# Side-chain replacements in an antibody Fv directed at phage FluMu protein gp41

The starting design is an antibody Fv modelled against phage FluMu protein gp41 from Burkholderiales, with CDR-H2, CDR-H3 and CDR-L1 gathered around one target loop. All structures and binding outcomes here are computed, not measured. Residues are numbered sequentially along each chain, rather than by an antibody convention.

Target, possibly one domain of the protein: MPNFVGKFKKGMKIGKEVHMDYELREMTTEDMLEAEVEAPLSTPMNYKAAVAARQLVRVGSYEGPFTTGMVRKLHPVDFNELTMVGLDEVAKLGEDSSPSVETD

Starting design: VH: QVQLQQSGPRLVRPSQTLSLTCAISGDSISSSIPELSWIRQSPSRGLEWLGRTYSDPSVPNKYAVSVESRITVNPDTSRNQFTLQLNSVTPEDTALYYCARIDHDLDDGRLNFYWGQGTLVTVSS VL: QSALTQPASVSGSPGQSITISCTGTSSDFENSKRWHWYQQHPDKAPKVLLYEVSKRASGVSSRFSGSKSGNTASLTISGLQAEDQADYHCQSTDRDSRAVFGGGTKLTVL

Modelled complex:
Amino acid sequence: MPNFVGKFKKGMKIGKEVHMDYELREMTTEDMLEAEVEAPLSTPMNYKAAVAARQLVRVGSYEGPFTTGMVRKLHPVDFNELTMVGLDEVAKLGEDSSPSVETD
Amino acid sequence: QVQLQQSGPRLVRPSQTLSLTCAISGDSISSSIPELSWIRQSPSRGLEWLGRTYSDPSVPNKYAVSVESRITVNPDTSRNQFTLQLNSVTPEDTALYYCARIDHDLDDGRLNFYWGQGTLVTVSS
Amino acid sequence: QSALTQPASVSGSPGQSITISCTGTSSDFENSKRWHWYQQHPDKAPKVLLYEVSKRASGVSSRFSGSKSGNTASLTISGLQAEDQADYHCQSTDRDSRAVFGGGTKLTVL
């Protein structure tokens, strides 16, 4: 699967600048298990942050490393969208006979 | 000015654990998420990247496939250093070992590279 | 054998330009921007020349330039000088975030 490329609405601060473009790779089982060690599933928002940090490939021209702390500092609208994109990639794998719908 | 100073044994017996330390001066190991790595060099294999760690536990360590079952790299923020442990060594682990650090200036995208002086380790009976 | 292939040796005369190639043996390096080049003189630690394909490290002469096409990075040294005689190493990062060095290239200035 190709990586997902999207845009934040409020952006992530890298150094002194805020960047809007981001790229996520497909979630792996290793991401899920490593995130669970960092943040138990009993704290589902923290778990989502840890998974998203592992999936981030790029924000603007910055290519990592990405920490859970960087994801925790996102505006809630961006946090919710970022973590939802990751879940949608897993859901799409479960629906492999369904055509994808292009969105803006 | 950031400097990396290595220490550790020059001779290790087969089947033992090779332990090396890289002490950092001039900046903190925990500032700006530096990439901290170990590299070795031998006549037969050239330069060989072994693994790297960051000072942030949310970023997993990575190791070369060839040694990943035997290697551990750990930061030690209290001593401003990081270590290499390579278990069950054989004579094929004889090499010149380097520690390295890469800093990323987040504002201009520039990388700054620092190398230790090198430690020649011989694995022999 | 390394997953990055460099020529074992190259040679050139003072004033000439030479190019050293570094090619991944698989597509794992095709999308990496983390291609670095190091110069190493005898009995010295490697010194970074170029990082992220084409960015020169501080103090490195503009005679050193770099490029990348797909799975192959290139280091070009123009205006060869005697002090350029050294070993040259490329490094890249695969898609599992593991760094890999090439086998190294010995440059002889004749």

The central target loop runs from Tyr62 to Thr67. In CDR-H2, VH Tyr54 and Val59 rest on target Pro65, VH Asp56 meets target Thr67, and VH Pro60 touches target Glu34. VH Ser58 hydrogen-bonds to the backbone of target Thr68, in the following helix. In CDR-H3, VH His104 and Leu106 lie against target Tyr62, while VH Leu106 and Asp107 reach the target segment from Ile14 to Lys16. From CDR-L1, VL Lys33 forms a salt bridge with target Glu63, whose backbone hydrogen-bonds to VL Arg34.

Each candidate is built on, and compared with, the baseline: the best design up to that point.

## 1. VH Ile33Phe

Ile33Phe, in CDR-H1, produces a large predicted loss. The isoleucine only grazes target Pro65 and Thr67, and with phenylalanine the Fv cannot be placed reliably on the target. A rigid aromatic ring may be too bulky here, although no dependable structure shows this.

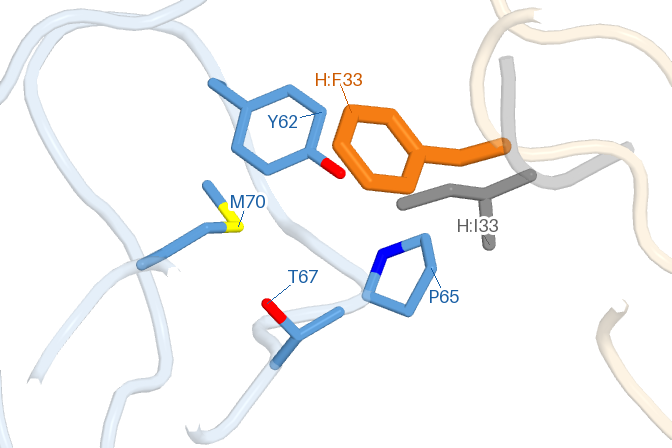
VH Ile33Phe beside target Tyr62, Pro65, Thr67 and Met70, with the old side chain gray, the new one orange and target residues blue. Only one of the repeated predictions is pictured each time, with dashes for its possible hydrogen bonds; the text follows the consensus of the predictions, so the two can differ.

## 2. VL Ser97Arg

With Ser97Arg in CDR-L3, the modelled interface improves. Serine has no persistent contact with the target, whereas arginine hydrogen-bonds to the backbone of target Leu56. The long side chain probably brings its donor groups within reach of the backbone, a benefit that appears to outweigh the nearby positive charge of target Arg25. This candidate becomes the baseline.

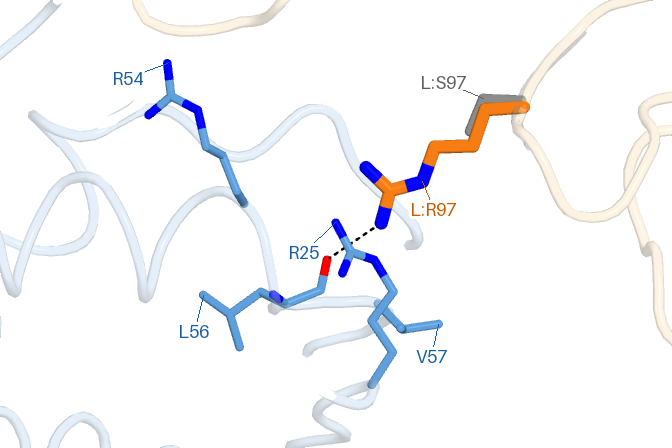
VL Ser97Arg with target Arg25, Arg54, Leu56 and Val57.

## 3. VH Pro34Ile/Leu106Glu

Pro34Ile/Leu106Glu, spanning CDR-H1 and CDR-H3, is predicted to destabilize the complex severely. In the baseline, VH Pro34 makes no lasting target contact, while VH Leu106 sits against target Ile14 and Tyr62. The candidate has no trustworthy pose. Placing a carboxylate on that largely nonpolar patch could be costly, but the effects of the two replacements cannot be separated.

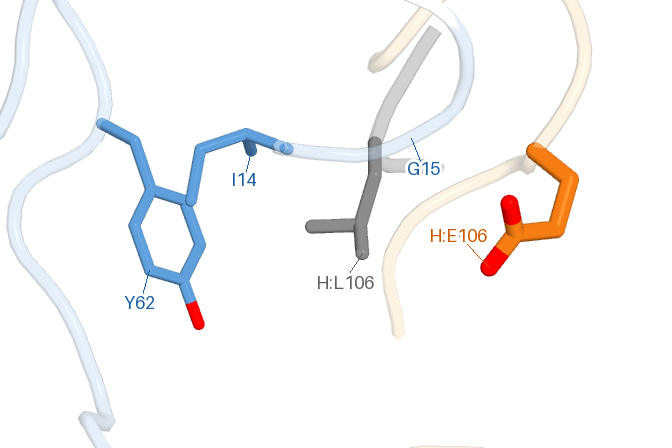
VH Leu106Glu overlaid on the baseline pose, with target Ile14, Gly15 and Tyr62.

## 4. VH Leu106Trp

The Leu106Trp candidate is a poorer predicted binder. Tryptophan keeps the leucine's contacts with target Ile14 and Tyr62 and also covers Gly15. However, VH Asp107 loses its hydrogen bond to the backbone of target Lys16, and VH Ser58 no longer packs against target Thr68. Accommodating the larger ring seems to disturb interactions both nearby and across the site.

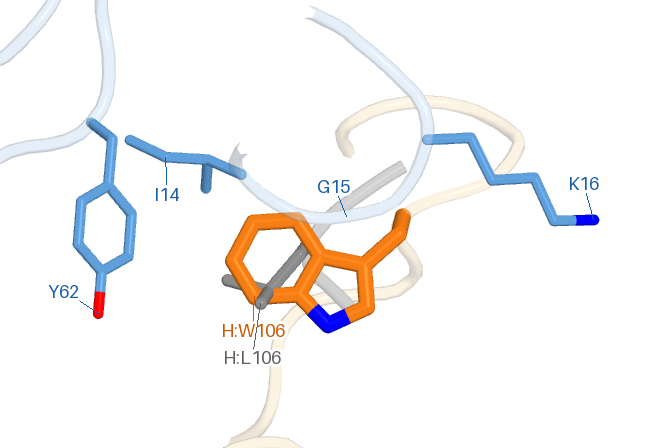
VH Leu106Trp with target Ile14, Gly15, Lys16 and Tyr62.

## 5. VH Tyr54Val/VL Arg97Trp

The predicted effect of VH Tyr54Val/VL Arg97Trp is negative. Valine preserves the contact with target Pro65. Tryptophan gives up the arginine's backbone hydrogen bond and merely brushes target Arg25, Arg54, Leu56, Val57 and Glu63.

Elsewhere, VH Glu35 reaches target Pro65, and VH Lys62 gains salt bridges with target Glu30 and Glu34. The lost hydrogen bond may matter more than these additions, though neither replacement is tested alone.

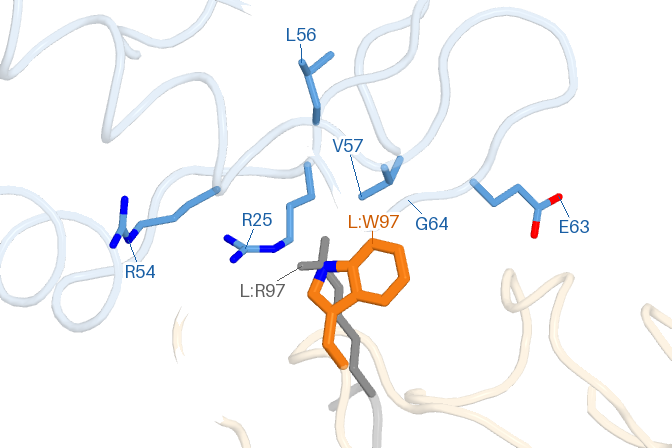
VL Arg97Trp among target Arg25, Arg54, Leu56, Val57 and Glu63.

## 6. VH Ile33Leu/Tyr54Phe

Ile33Leu/Tyr54Phe leaves predicted binding essentially unchanged. Both VH positions lie against target Pro65 before and after, and the leucine also meets target Thr67. These conservative replacements retain similar nonpolar surfaces, and the result suggests that the tyrosine hydroxyl is dispensable. Neither is carried forward.

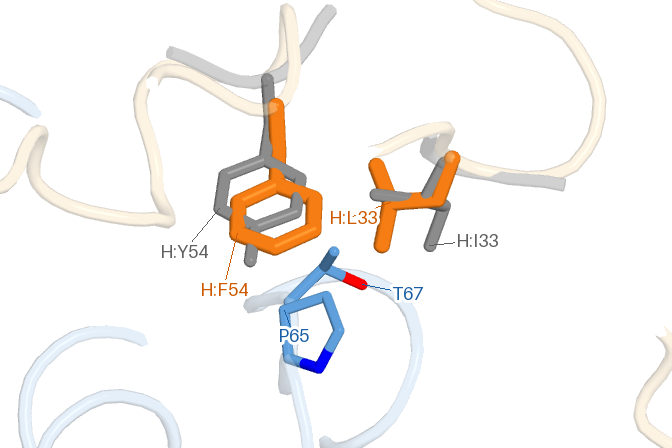
VH Ile33Leu/Tyr54Phe with target Pro65 and Thr67.

## 7. VH Val59Leu

The modelled interface deteriorates with Val59Leu in CDR-H2. Leucine keeps the valine's contact with target Pro65 and extends to Thr67, but neighbouring VH Ser58 loses its packing against target Thr68. The extra length may nudge CDR-H2 out of its close fit.

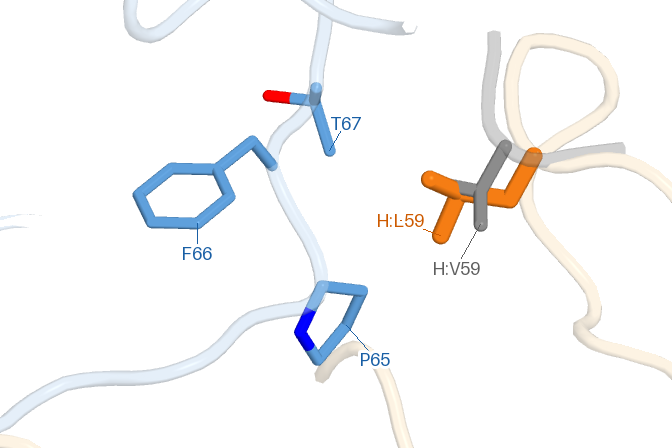
VH Val59Leu beside target Pro65, Phe66 and Thr67.

## 8. VH Asp107Tyr/VL Arg97Leu

VH Asp107Tyr/VL Arg97Leu yields a much poorer predicted binder. In the baseline, both residues hydrogen-bond to the target backbone, the aspartate at Lys16 and the arginine at Leu56. The candidate's binding geometry is uncertain. Removing polar anchors from CDR-H3 and CDR-L3 together is a plausible cause, with each one's share unknown.

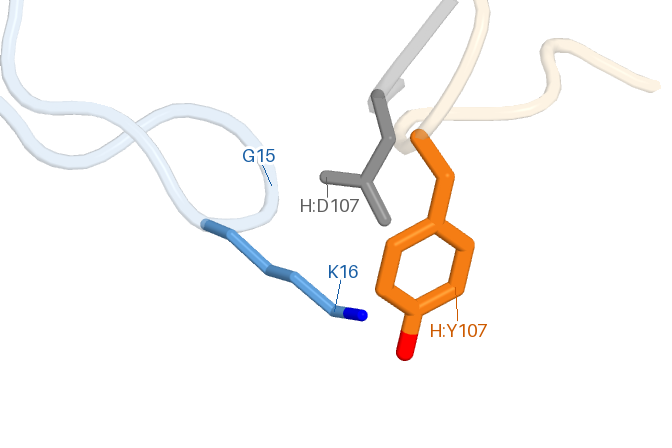
VH Asp107Tyr overlaid on the baseline pose, with target Gly15 and Lys16.

## 9. VL Arg97Tyr

Arg97Tyr alone brings a predicted loss. Tyrosine removes the like-charge pairing with target Arg25, but it forfeits the hydrogen bond to target Leu56 and only skims Val57. This isolated replacement supports the inference that the site favors a long, flexible hydrogen-bond donor over an aromatic ring.

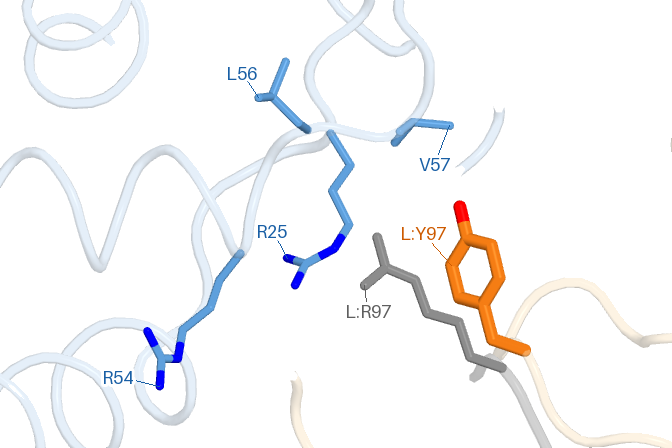
VL Arg97Tyr with target Arg25, Arg54, Leu56 and Val57.

## 10. VH Tyr54Val/VL Glu30Gly

VH Tyr54Val/VL Glu30Gly is predicted to stabilize the complex. Valine stays against target Pro65, and VL position 30, in CDR-L1, has no consistent target contact in either form. The new interactions arise elsewhere: VH Glu35 and His104 close in on target Pro65, and VL Lys33 gains a backbone hydrogen bond to target Glu63.

The VH Glu35 contact also accompanies valine in candidate 5, so the smaller side chain may let its neighbours approach. Glycine may separately allow CDR-L1 to adjust. The gain belongs to the pair, and both replacements enter the baseline.

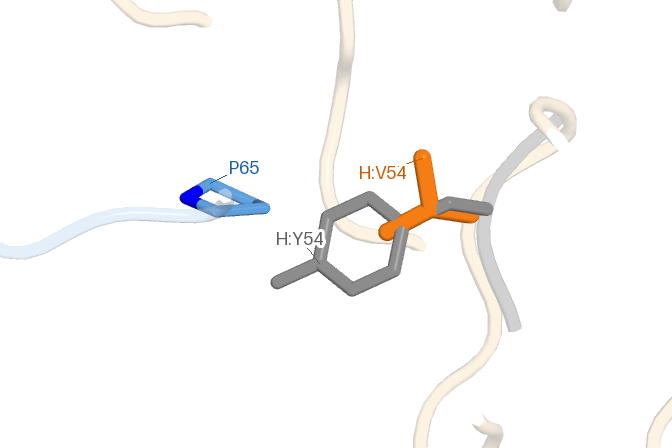
VH Tyr54Val beside target Pro65.

## 11. VH Glu35Lys

Glu35Lys, a charge reversal in CDR-H1, has a negative predicted effect. Lysine still touches target Pro65, but VH His104 loses its contact there. VL Arg34 meanwhile gains packing, a salt bridge and a backbone hydrogen bond with target Glu63. The contacts do not clearly explain the result, although the fit around the proline may count for more than these additions.

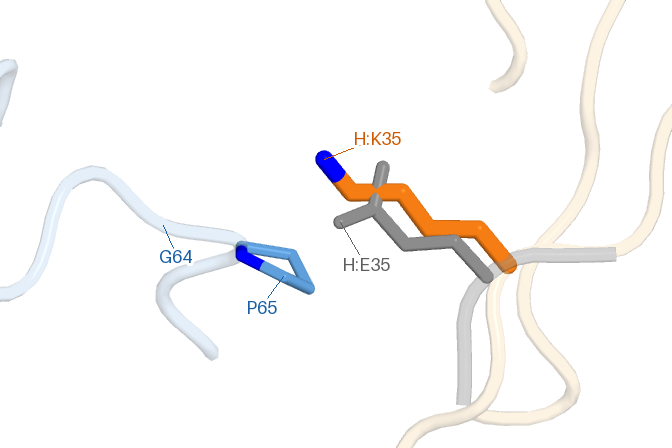
VH Glu35Lys with target Gly64 and Pro65.

## 12. VH Ser58Pro

With Ser58Pro in CDR-H2, the modelled interface deteriorates sharply. Serine packs against target Thr68 and hydrogen-bonds to its backbone, whereas proline maintains no target contact. The Fv shifts, and VH Val59 leaves target Pro65, while VH His104 gains a hydrogen bond to the backbone of target Gly64. Proline lacks both a hydroxyl and a backbone NH and restricts loop shape, which probably undoes this anchor.

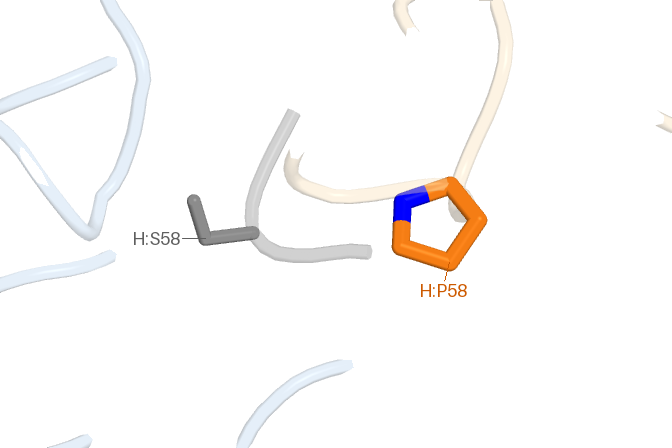
VH Ser58Pro, with the baseline binder overlaid on the candidate's pose.

## 13. VH Val54Phe/Ser58His

A large predicted loss follows Val54Phe/Ser58His. The baseline valine contacts target Pro65 and the serine holds target Thr68, but no reliable arrangement emerges for the candidate. The added rings may crowd CDR-H2. Phenylalanine is tolerated in candidate 6, which casts suspicion on histidine, though that comparison involves a different baseline.

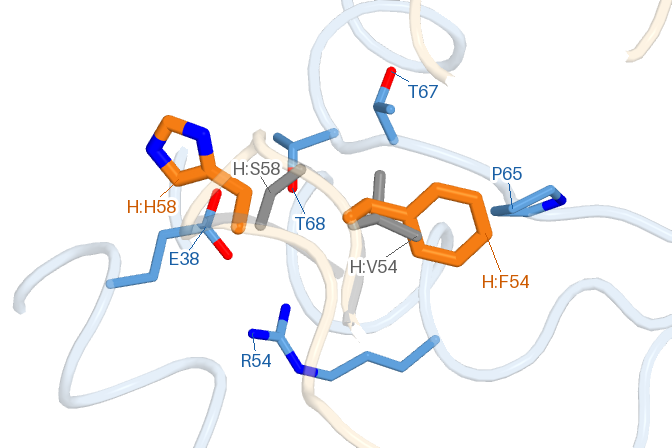
VH Val54Phe/Ser58His overlaid on the baseline pose, with target Glu38, Arg54, Pro65, Thr67 and Thr68.

## 14. VH Leu106Ser

Leu106Ser is predicted to destabilize the complex. The leucine's packing against target Ile14 and Tyr62 gives way to a glancing contact with target Lys16. VH His104 also leaves target Pro65, and VH Asp107 loses its hydrogen bond to target Lys16. Taken with the tryptophan result, this suggests that a medium-sized hydrophobic side chain helps seat CDR-H3.

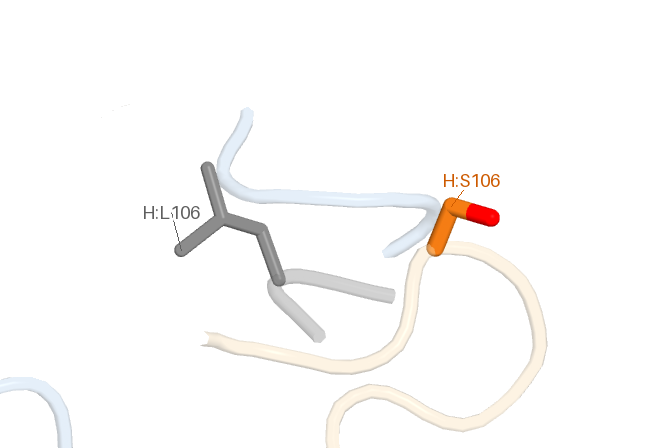
VH Leu106Ser, with the baseline binder overlaid on the candidate's pose.

## 15. VH Pro34Ile/Asp108Glu

The Pro34Ile/Asp108Glu candidate is a better predicted binder. VH position 34 remains without a regular target contact. In CDR-H3, glutamate forms a salt bridge with target Lys16 that aspartate does not make, plausibly because it is one methylene longer. VL Arg34 gains packing against target Glu63 but loses a hydrogen bond to the backbone of target Gly64, and VH His104 leaves target Tyr62.

The salt bridge is an attractive explanation, but an indirect contribution from isoleucine cannot be excluded. Its acceptance here also points toward Leu106Glu as the likelier problem in candidate 3. Both new replacements join the baseline.

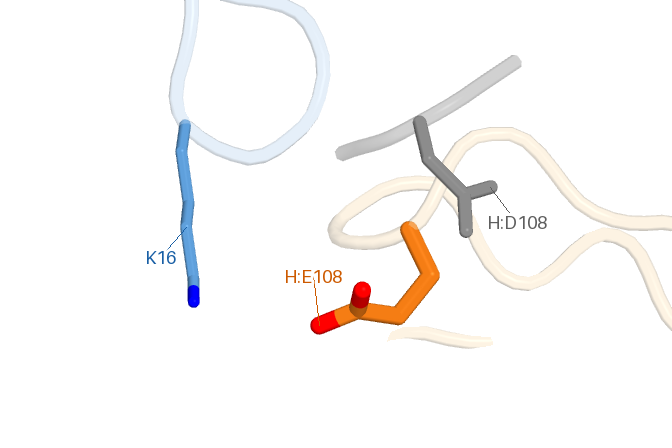
VH Asp108Glu with target Lys16.

## 16. VH His104Thr/Asp107His

For His104Thr/Asp107His in CDR-H3, the predicted effect is strongly negative. In the baseline, VH His104 rests on target Pro65 and VH Asp107 on target Lys16. The threonine only grazes target Tyr62, and the new histidine scarcely reaches target Gly15 and Lys16. VH Leu106 gains a backbone-to-backbone hydrogen bond with target Gly15 and packing against Met70, apparently too little to offset the loosening on either side.

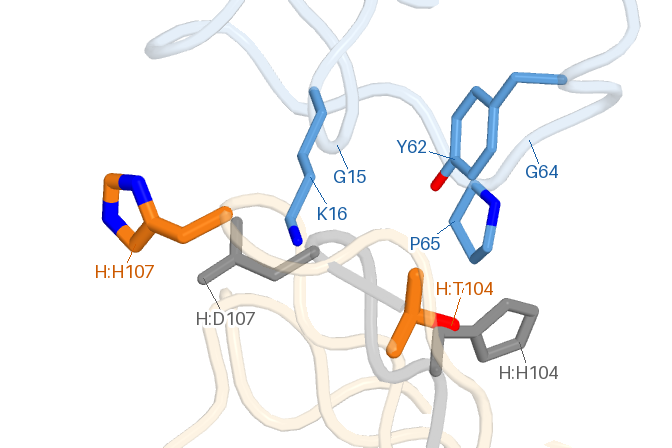
VH His104Thr/Asp107His with target Gly15, Lys16, Tyr62, Gly64 and Pro65.

## 17. VH Asp107Thr/VL Arg97Met

VH Asp107Thr/VL Arg97Met gives a large predicted loss. In this baseline, the aspartate lies against target Lys16, while the arginine packs against target Val57 and hydrogen-bonds to the backbones of Val57 and Glu63. The candidate cannot be positioned with confidence. Methionine's side chain cannot donate those bonds, and threonine removes a negative charge beside the lysine, so either may contribute.

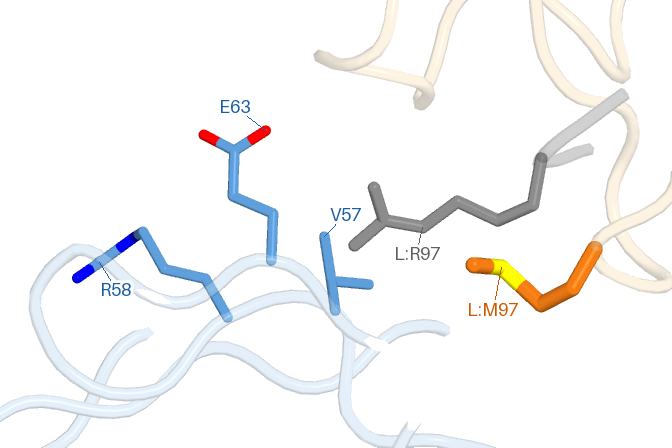
VL Arg97Met with target Val57, Arg58 and Glu63.

## The final design

Candidate 15 is the best overall and a far better predicted binder than the starting design, with a confidently modelled interface. It carries VH Pro34Ile/Tyr54Val/Asp108Glu and VL Glu30Gly/Ser97Arg.

Final design: VH: QVQLQQSGPRLVRPSQTLSLTCAISGDSISSSIIELSWIRQSPSRGLEWLGRTVSDPSVPNKYAVSVESRITVNPDTSRNQFTLQLNSVTPEDTALYYCARIDHDLDEGRLNFYWGQGTLVTVSS VL: QSALTQPASVSGSPGQSITISCTGTSSDFGNSKRWHWYQQHPDKAPKVLLYEVSKRASGVSSRFSGSKSGNTASLTISGLQAEDQADYHCQSTDRDRRAVFGGGTKLTVL

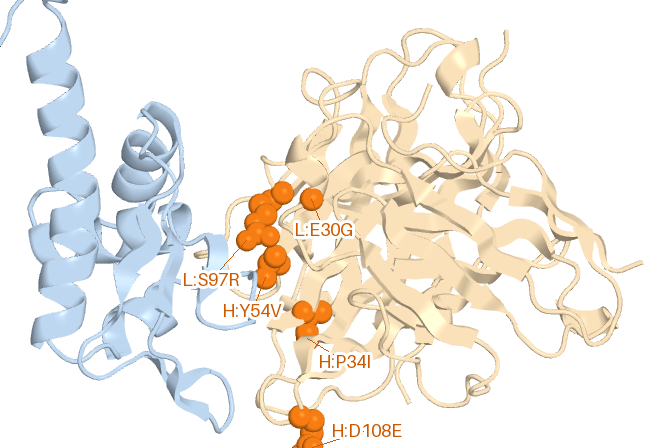
The whole final complex, with the target pale blue, the binder pale orange and side chains that differ from the start as orange spheres.

## What the target wants from a binder

The predictions favor a close enclosure of target Pro65, supplied by VH Ile33, Glu35, Val54, Val59 and His104. Modest aliphatic side chains suit VH positions 33, 54 and 59, although position 54 also accommodates a ring. Beside this cluster, a small hydrogen-bonding serine is preferred at VH 58, facing target Thr68, and leucine at VH 106, against target Tyr62.

Around that core, the favored side chains are polar. VH Asp107 and Glu108 provide acidic partners for target Lys16, and VL Ser32, Lys33 and Arg34 surround target Glu63. At VL 97, arginine offers the length and donor groups to reach the target backbone. VH Ile34 and VL Gly30 arrive only in paired replacements and lack stable target contacts, so their individual value is unresolved.

The predictions disfavor extra bulk at VH 33 and 59, lysine at VH 35, proline at VH 58, a much larger or small polar residue at VH 106, and giving up arginine at VL 97. Every pair that replaces VH Asp107 also fares much worse. Added contacts alone are a poor guide, since several candidates gain them yet lose predicted binding as existing packing or backbone hydrogen bonds give way.